# Substitutions in a nanobody designed against ThaA

The target was the LuxR-type helix-turn-helix domain of ThaA, a transcriptional repressor from *Burkholderia thailandensis*.

Target sequence: IPGEIARVSLVERQILLWTAEGKTVSEISSILQMSVRNINFHIQNVVGKLGATNKTHAAVKATLVG

Starting nanobody, numbered sequentially along the chain: QVQLQESGGGLVQAGGSLRLSCAASGGTSSIQAMAWFRQAPGKAREFAAGIAWEVGTTDYEDSVKGRFTISRDNAKNTMYLQMNSLKPEDTAVYYCAATTDENWREVGEESTYNYWGKGTQVTVSS

Folding the sequences together gives this model.
């Protein structure tokens, strides 16, 4: 599990953090100054890296491991 | 240190298909994402398709979506672009690009990519 967190990029960590804070993709787009299209790209990527089913599940997985 | 070599370009009639390949060598374990960009005569180079290397997440420029398919083979360190239903507007030099930046942000921006191939010409005749 620690290896999975080490594979999560900075932008992916930021997306997961704001997801855990209850922000929508649209809100995260404004916060990070990234298009929704690129936010969704990174969500798909980090969901795959962590073996999650969606971004909320990915955020929970990342939180539980630290 | 990453070197990229495109192949598969050529002349094809409108409605036809081509498959481009981009073989990566040298330091390939650091590749985070790869993309195809294209430059038509007299125009700026533009994003066509990109792929995150580990998971295989893809994205496409709207004008090629549904006609082009990007893929990769991690074992061969090779990225592909299957181009179907080609139009004269697809005529361009196609460039393979790669980034080794673990914190890359924008799949469709040229500045994301720090390694580039020399390009392969695709010409679609009407």
């Amino acid at each position: 599990i620690p290896g999975e967190i080490a594979r999560v990029s900075l932008v992916e960590r930021q997306i997961l953090l704001w997801t855990a804070e209850g922000k929508t993709v649209s809100e995260i787009s404004s916060i990070l100054q990234m298009s929704v299209r690129n936010i969704n790209f990174h969500i798909q990527n980090v969901v795959g890296k962590l073996g999650a089913t969606n971004k909320t599940h990915a955020a929970v997985k990342a939180t539980l491991v630290g | 240190q990453v070197q990229l070599q495109e192949s598969g370009g050529g002349l094809v009639q409108a409605g036809g298909s081509l498959r481009l390949s981009c073989a990566a060598s040298g330091g390939t374990s650091s590749i985070q994402a790869m993309a195809w960009f294209r430059q038509a005569p007299g125009k700026a180079r533009e994003f066509a398709a990109g792929i995150a290397w580990e998971v295989g997440t893809t994205d496409y420029e709207d004008s090629v979506k549904g006609r082009f398919t990007i893929s990769r083979d991690n074992a061969k360190n090779t990225m592909y672009l299957q181009m179907n239903s080609l139009k004269p507007e697809d005529t361009a030099v196609y460039y393979c690009a790669a980034t080794t930046d673990e914190n890359w942000r924008e799949v469709g921006e040229e500045s994301t990519y720090n390694y580039w191939g020399k390009g392969t010409q695709v010409t679609v005749s009407s």

All structures were computer-generated, and the effects on binding were predicted from them rather than measured.

## 1. Ala33 to Leu

Ala33, in the binder's CDR1, had no steady contact with the target. Introducing Leu raised the predicted affinity over the starting design, and this variant became the reference. Leu33 reached target Phe41, probably because its longer nonpolar side chain could cover ring surface that a methyl group could not. The gain came even though binder Asp62 lost its salt bridge to target Arg37.

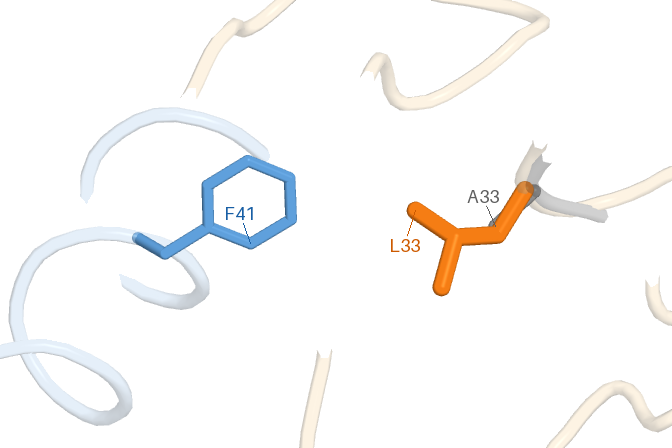
Ala33 to Leu beside target Phe41, with the old side chain in gray, the new one in orange and the target in blue. The close-ups each come from a single predicted structure, whose polar contacts are dashed; the text follows the consensus of the predictions, so the two can differ.

## 2. Val55 to Ser and Thr58 to Glu

In CDR2, Val55 lay against target Gly48 and Lys49, while Thr58 only grazed target Phe41 and Gln44. With Ser55 and Glu58 in place, predicted binding was about the same, and the reference was kept. Ser55 hydrogen-bonded to target Asn45, but binder Thr57 lost its own bond to that residue, so one interaction may simply have replaced another. Glu58 remained peripheral.

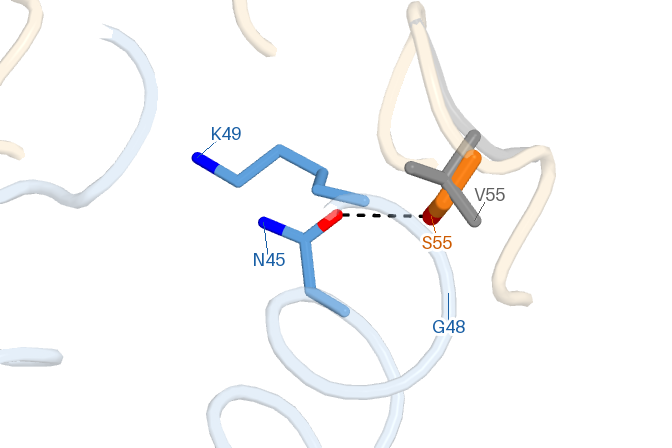
Val55 to Ser, with target Asn45, Gly48 and Lys49.

## 3. Trp104 to Tyr and Glu106 to Asp

In CDR3, Trp104 rested on target Phe41 and His42, and Glu106 lay against target Asn38 and hydrogen-bonded to it. Substituting Tyr and Asp yielded a binder predicted to grip more firmly, and both were carried forward. Tyr104 kept the same aromatic partners, and Asp106 kept the hydrogen bond with less surrounding contact. Smaller side chains may have fitted more comfortably, but the contacts did not explain the gain or show which substitution produced it.

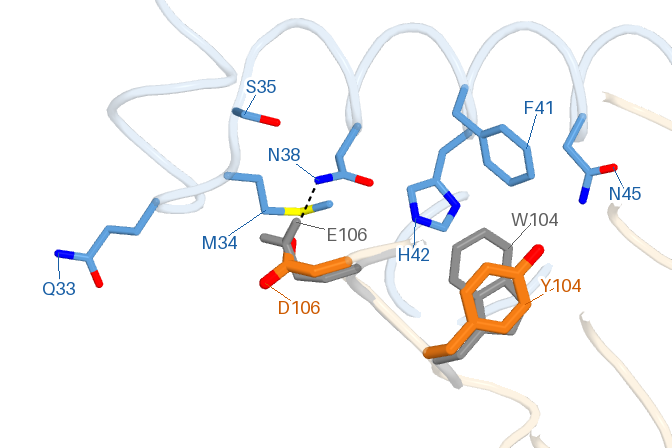
Trp104 to Tyr and Glu106 to Asp, with target residues including Asn38, Phe41 and His42.

## 4. Val55 to Ile and Tyr104 to Phe

Binder Val55 touched target Gly48 and Lys49, and Tyr104 touched target Phe41 and His42. When Ile55 and Phe104 were modeled, the complex was essentially unaffected, and neither was adopted. Ile55 extended to target Asn45, while Phe104 reproduced the tyrosine's contacts. Unless the two effects canceled, the ring at position 104 mattered more than its hydroxyl.

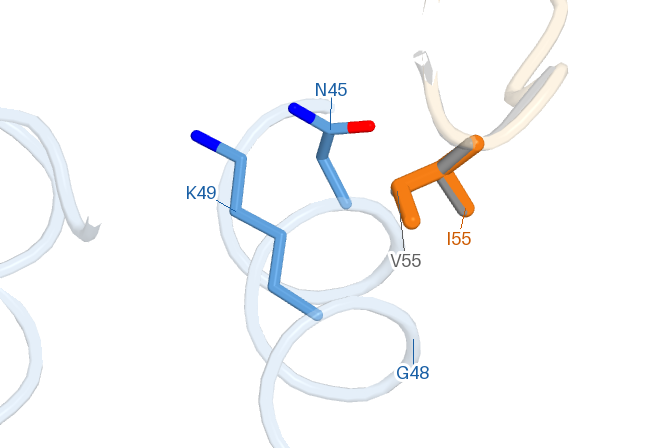
Val55 to Ile, with target Asn45, Gly48 and Lys49.

## 5. Ala52 to Met

Ala52, in CDR2, set its methyl group against target Phe41. The Met52 form was predicted to perform worse than the reference. Met52 touched both Phe41 and Asn45 of the target, and binder Glu54 and Tyr104 gained contacts with target Lys49 and Asn45, respectively. However, binder Thr57 no longer nestled against Asn45. The long side chain probably crowded a site that was already well filled.

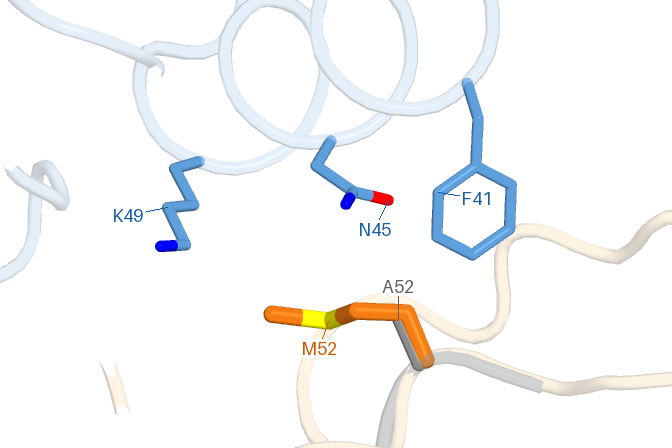
Ala52 to Met, with target Phe41, Asn45 and Lys49.

## 6. Arg105 to Asn and Val107 to Ala

In CDR3, Arg105 hydrogen-bonded to the backbone of target Leu32, lay along Met34 and bonded to His42 through its own backbone. Val107 touched target Phe41 and made a backbone hydrogen bond to Asn38. Introducing Asn105 and Ala107 lowered the predicted affinity, and both were discarded.

Asn105 kept the His42 bond and gained one to Asn38, but was apparently too short to reach Leu32 and Met34. Ala107 still touched Phe41, although the Asn38 bonds from binder positions 106 and 107 disappeared, as did the contact between binder Ala52 and Phe41. Either substitution could have loosened the loop.

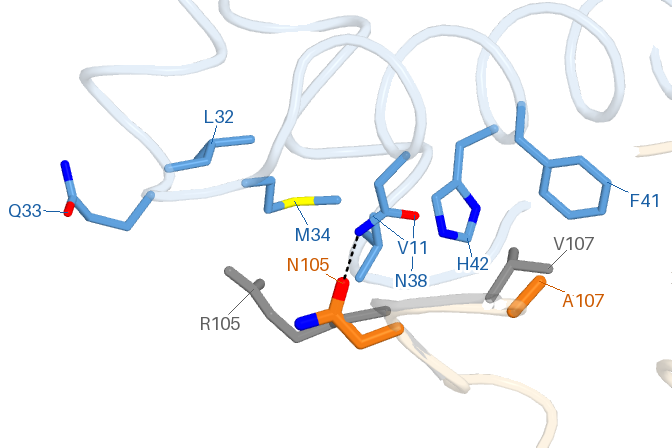
Arg105 to Asn and Val107 to Ala, with target residues including Leu32, Met34, Asn38 and Phe41.

## 7. Val55 to Gln and Asn103 to Tyr

Val55 adjoined target Gly48 and Lys49, while Asn103, in CDR3, touched target Leu10 and hydrogen-bonded to its backbone. With Gln55 and Tyr103 in place, predicted binding was far weaker, so the reference stood. Gln55 kept the valine's contacts, reached target Asn45 and bonded to target Arg7. Tyr103 still touched Leu10 but lacked the hydrogen bond, which made it the likelier, though unproven, cause.

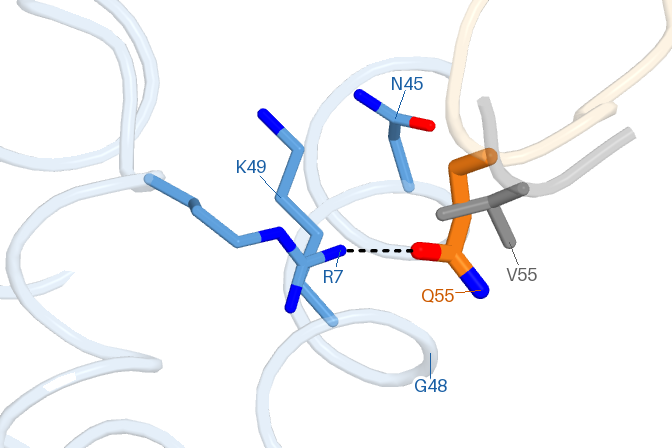
Val55 to Gln, with target Arg7, Asn45, Gly48 and Lys49.

## 8. Tyr104 to Leu

The ring of binder Tyr104 met both Phe41 and His42 of the target. Substituting Leu alone yielded a binder predicted to grip far less firmly. Leu104 retained His42 but lost Phe41. Since Trp, Tyr and Phe had each reached both residues, a broad, flat ring seemed necessary to span them, and hydrophobicity alone was not enough.

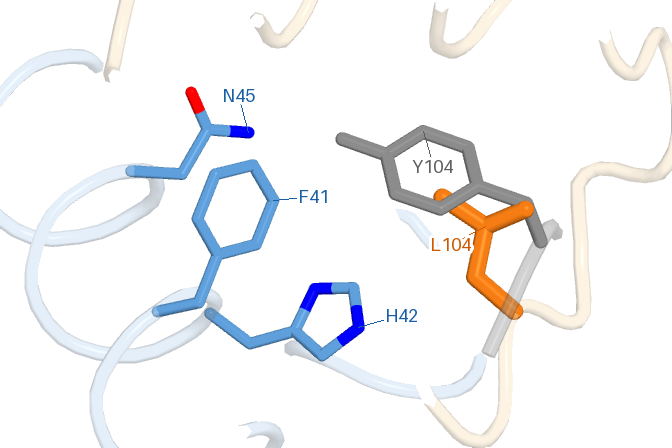
Tyr104 to Leu, with target Phe41, His42 and Asn45.

## 9. Ala52 to Thr and Val55 to Leu

Binder Ala52 touched target Phe41, and Val55 touched target Gly48 and Lys49. When Thr52 and Leu55 were modeled, the complex was destabilized, and the reference was retained. Thr52 added a hydrogen bond to target Asn45, and Leu55 kept the valine's partners, but binder Asp59 sat less closely against target Arg37. The result agreed with limited room at position 52, although Leu55 could also have contributed.

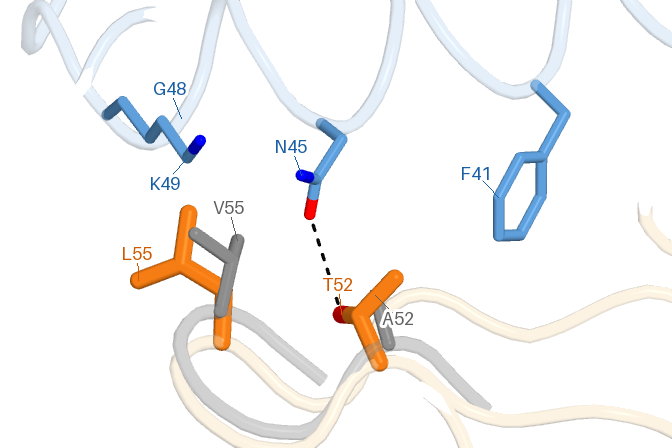
Ala52 to Thr and Val55 to Leu, with target Phe41, Asn45, Gly48 and Lys49.

## 10. Asp59 to Leu and Glu102 to Leu

Asp59, in CDR2, lay against target Arg37 and Phe41 and formed a salt bridge with the arginine. Glu102, in CDR3, only brushed target Ser9. The form with Leu at both positions was predicted to outperform the reference and replaced it.

Leu59 kept contact with Arg37 and Phe41, while Glu61 in the binder's framework took over the salt bridge. Leu102 settled against Ser9. A nonpolar side chain probably suited the edge of Phe41 better than a carboxylate, which is costly to strip of water, but the two contributions could not be separated.

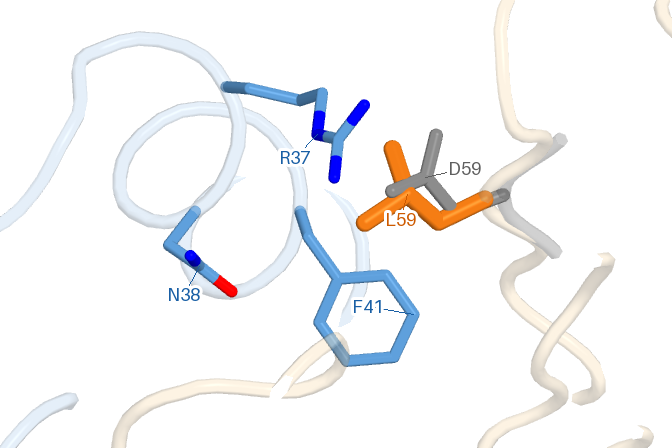
Asp59 to Leu, with target Arg37, Asn38 and Phe41.

## 11. Tyr104 to Met and Asp106 to Thr

Binder Tyr104 spanned target Phe41 and His42, and Asp106 hydrogen-bonded to target Asn38. Introducing Met104 and Thr106 lowered the predicted affinity, and neither was kept. Like Leu before it, Met104 touched His42 but missed Phe41, while Thr106 lost the hydrogen bond and scarcely reached Asn38. Both losses plausibly contributed.

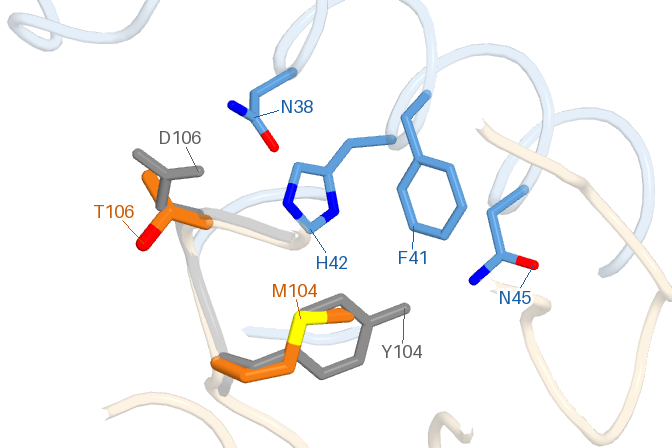
Tyr104 to Met and Asp106 to Thr, with target Asn38, Phe41, His42 and Asn45.

## 12. Thr57 to Phe and Val107 to Met

Thr57, in CDR2, fitted against target Phe41, Gln44 and Asn45 and hydrogen-bonded to the last. Val107 touched target Phe41 and bonded through its backbone to Asn38. With Phe57 and Met107 in place, predicted binding was far weaker than for the reference.

Phe57 lost Asn45 entirely, Met107 lost the Asn38 bond, and binder Arg105 lost a contact with target Val11. Both new residues still touched Phe41, suggesting that extra bulk there could not replace the polar interactions on either side.

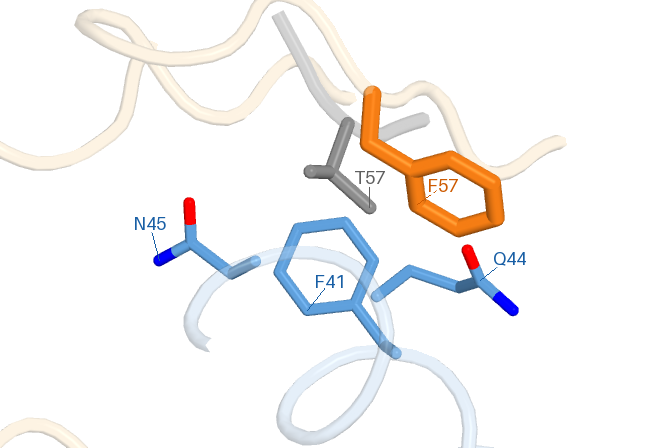
Thr57 to Phe, with target Phe41, Gln44 and Asn45.

## 13. Thr57 to Ile and Asn103 to Leu

Binder Thr57 hydrogen-bonded to target Asn45, and Asn103 to the backbone of target Leu10. Substituting Ile57 and Leu103 yielded a binder predicted to grip less firmly, and it was set aside. These similarly shaped but nonpolar side chains kept much of the packing and lost both bonds, a likely reason for the decline. Binder Tyr104 also lost target Phe41. New interactions, including a backbone bond from binder Leu102 to Leu10 and a salt bridge from binder Asp62 to target Arg37, did not compensate.

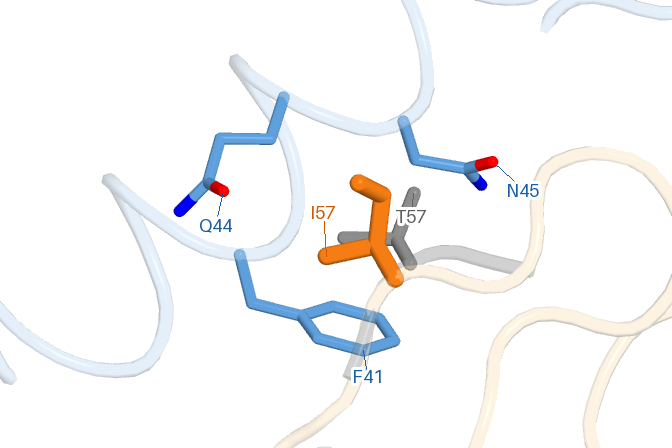
Thr57 to Ile, with target Phe41, Gln44 and Asn45.

## 14. Thr58 to Met and Asn103 to Phe

Binder Thr58 lay at the fringe of target Phe41 and Gln44, and Asn103 bonded to the backbone of target Leu10. When Met58 and Phe103 were modeled, the complex was destabilized, leaving the reference unchanged. Met58 hardly engaged the target, while Phe103 touched Leu10 without a hydrogen bond. Tyr, Leu and Phe had now each lost this bond in a poorer variant, which implicated the asparagine amide, although none was tried alone.

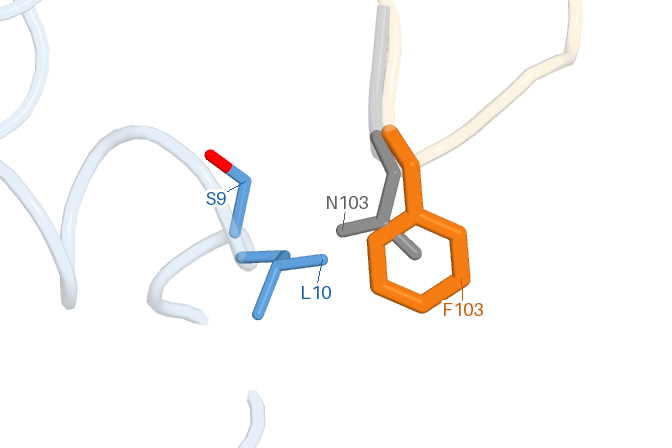
Asn103 to Phe, with target Ser9 and Leu10.

## 15. Val55 to Gly and Leu102 to Glu

Binder Val55 covered target Gly48 and Lys49, and Leu102 rested on target Ser9. The form with Gly55 and the original Glu102 was predicted to perform worse and was not retained. Both positions were left with only glancing contact, and binder Arg105 lost target Val11. Binder Glu54 and Thr57 gained backbone-mediated hydrogen bonds with target Asn45, but these apparently did not offset the lost packing.

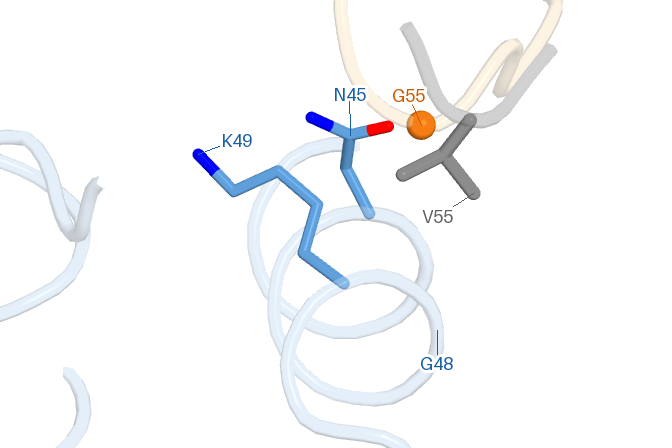
Val55 to Gly, with target Asn45, Gly48 and Lys49.

## 16. Leu33 to Thr and Asp106 to Glu

Binder Leu33 leaned on target Phe41, and Asp106 bonded to target Asn38. Introducing Thr33 and restoring Glu106 lowered the predicted affinity, so the reference stayed. Glu106 kept the bond and added packing, whereas Thr33 nearly lost Phe41 and binder Thr57 sat less snugly against target Asn45. The shorter residue at position 33 was a plausible cause, in keeping with trial 1, though Glu106 may have shared the cost.

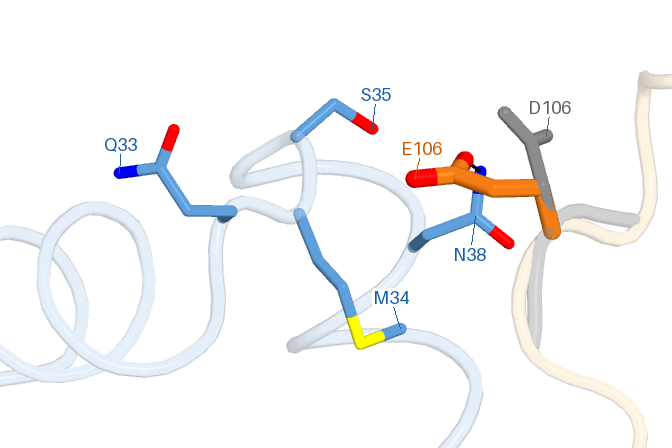
Asp106 to Glu, with target Asn38 and nearby Gln33, Met34 and Ser35.

## 17. Thr57 to Phe and Leu59 to Glu

Binder Thr57 supplied a hydrogen bond to target Asn45, and Leu59 lay against target Arg37 and Phe41. With Phe57 and Glu59 in place, predicted binding was weaker, and the pair was rejected. Phe57 again lost Asn45. Arg37 gained salt bridges with binder Glu59 and Asp62 and a backbone bond with binder Tyr60, while losing binder Glu61. The added charge pairing seemingly could not make up for losing the threonine, the leucine or both.

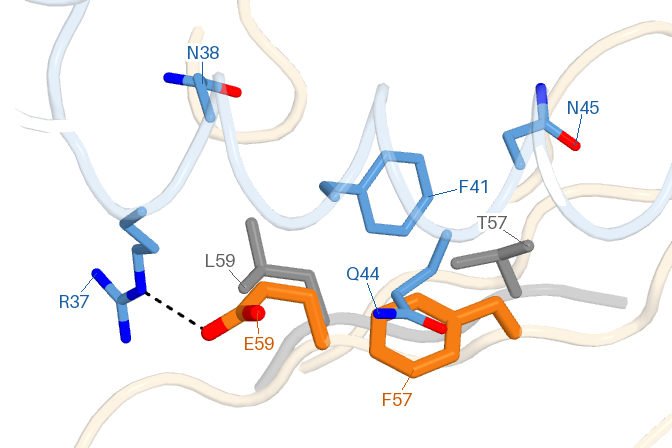
Thr57 to Phe and Leu59 to Glu, with target residues including Arg37, Phe41 and Asn45.

## The resulting design

The best design was that of trial 10, which carried Ala33 to Leu, Asp59 to Leu, Glu102 to Leu, Trp104 to Tyr and Glu106 to Asp. It was predicted to bind far better than the starting nanobody, with a confidently modeled interface.

Final sequence: QVQLQESGGGLVQAGGSLRLSCAASGGTSSIQLMAWFRQAPGKAREFAAGIAWEVGTTLYEDSVKGRFTISRDNAKNTMYLQMNSLKPEDTAVYYCAATTDLNYRDVGEESTYNYWGKGTQVTVSS

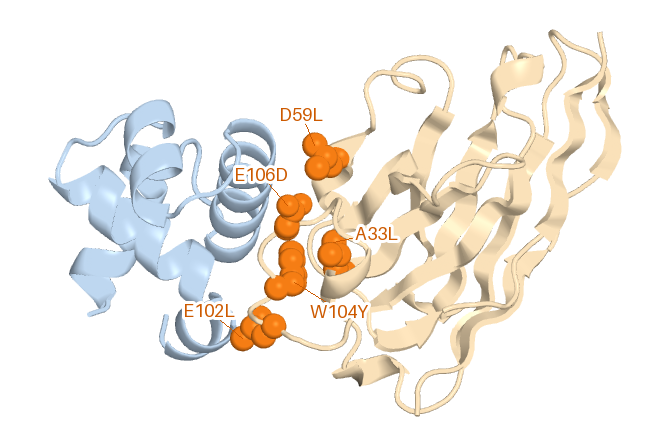
The whole final complex, with the target in pale blue, the binder in pale orange and the substituted side chains as orange spheres.

## What the predictions favored against ThaA

The interface centered on target Phe41, which was surrounded by side chains from all three CDRs. The predictions favored Leu at binder position 33, a small Ala at 52 and an aromatic ring, Tyr or probably Phe, at 104 to span Phe41 and His42. These preferences had support from single substitutions. Leu59 and Val107 completed the cluster, on evidence from paired changes.

Around this core, the favored designs kept well-placed hydrogen bonds: binder Thr57 to target Asn45, Asn103 to the Leu10 backbone, the long Arg105 to the Leu32 backbone, and Asp106 and the Val107 backbone to Asn38. At the margins, binder Glu54 and Glu61 paired with target Arg7 and Arg37, and Leu102 covered Ser9. Position 55 appeared to tolerate Val, Ile or Ser, while position 58 offered little contact.

The changes to avoid, by these predictions, were enlarging residue 52, removing the ring at 104, and replacing the polar side chains at 57 and 103 with hydrophobic or aromatic ones. Additional hydrogen bonds or salt bridges did not reliably help when they came at the expense of existing interactions.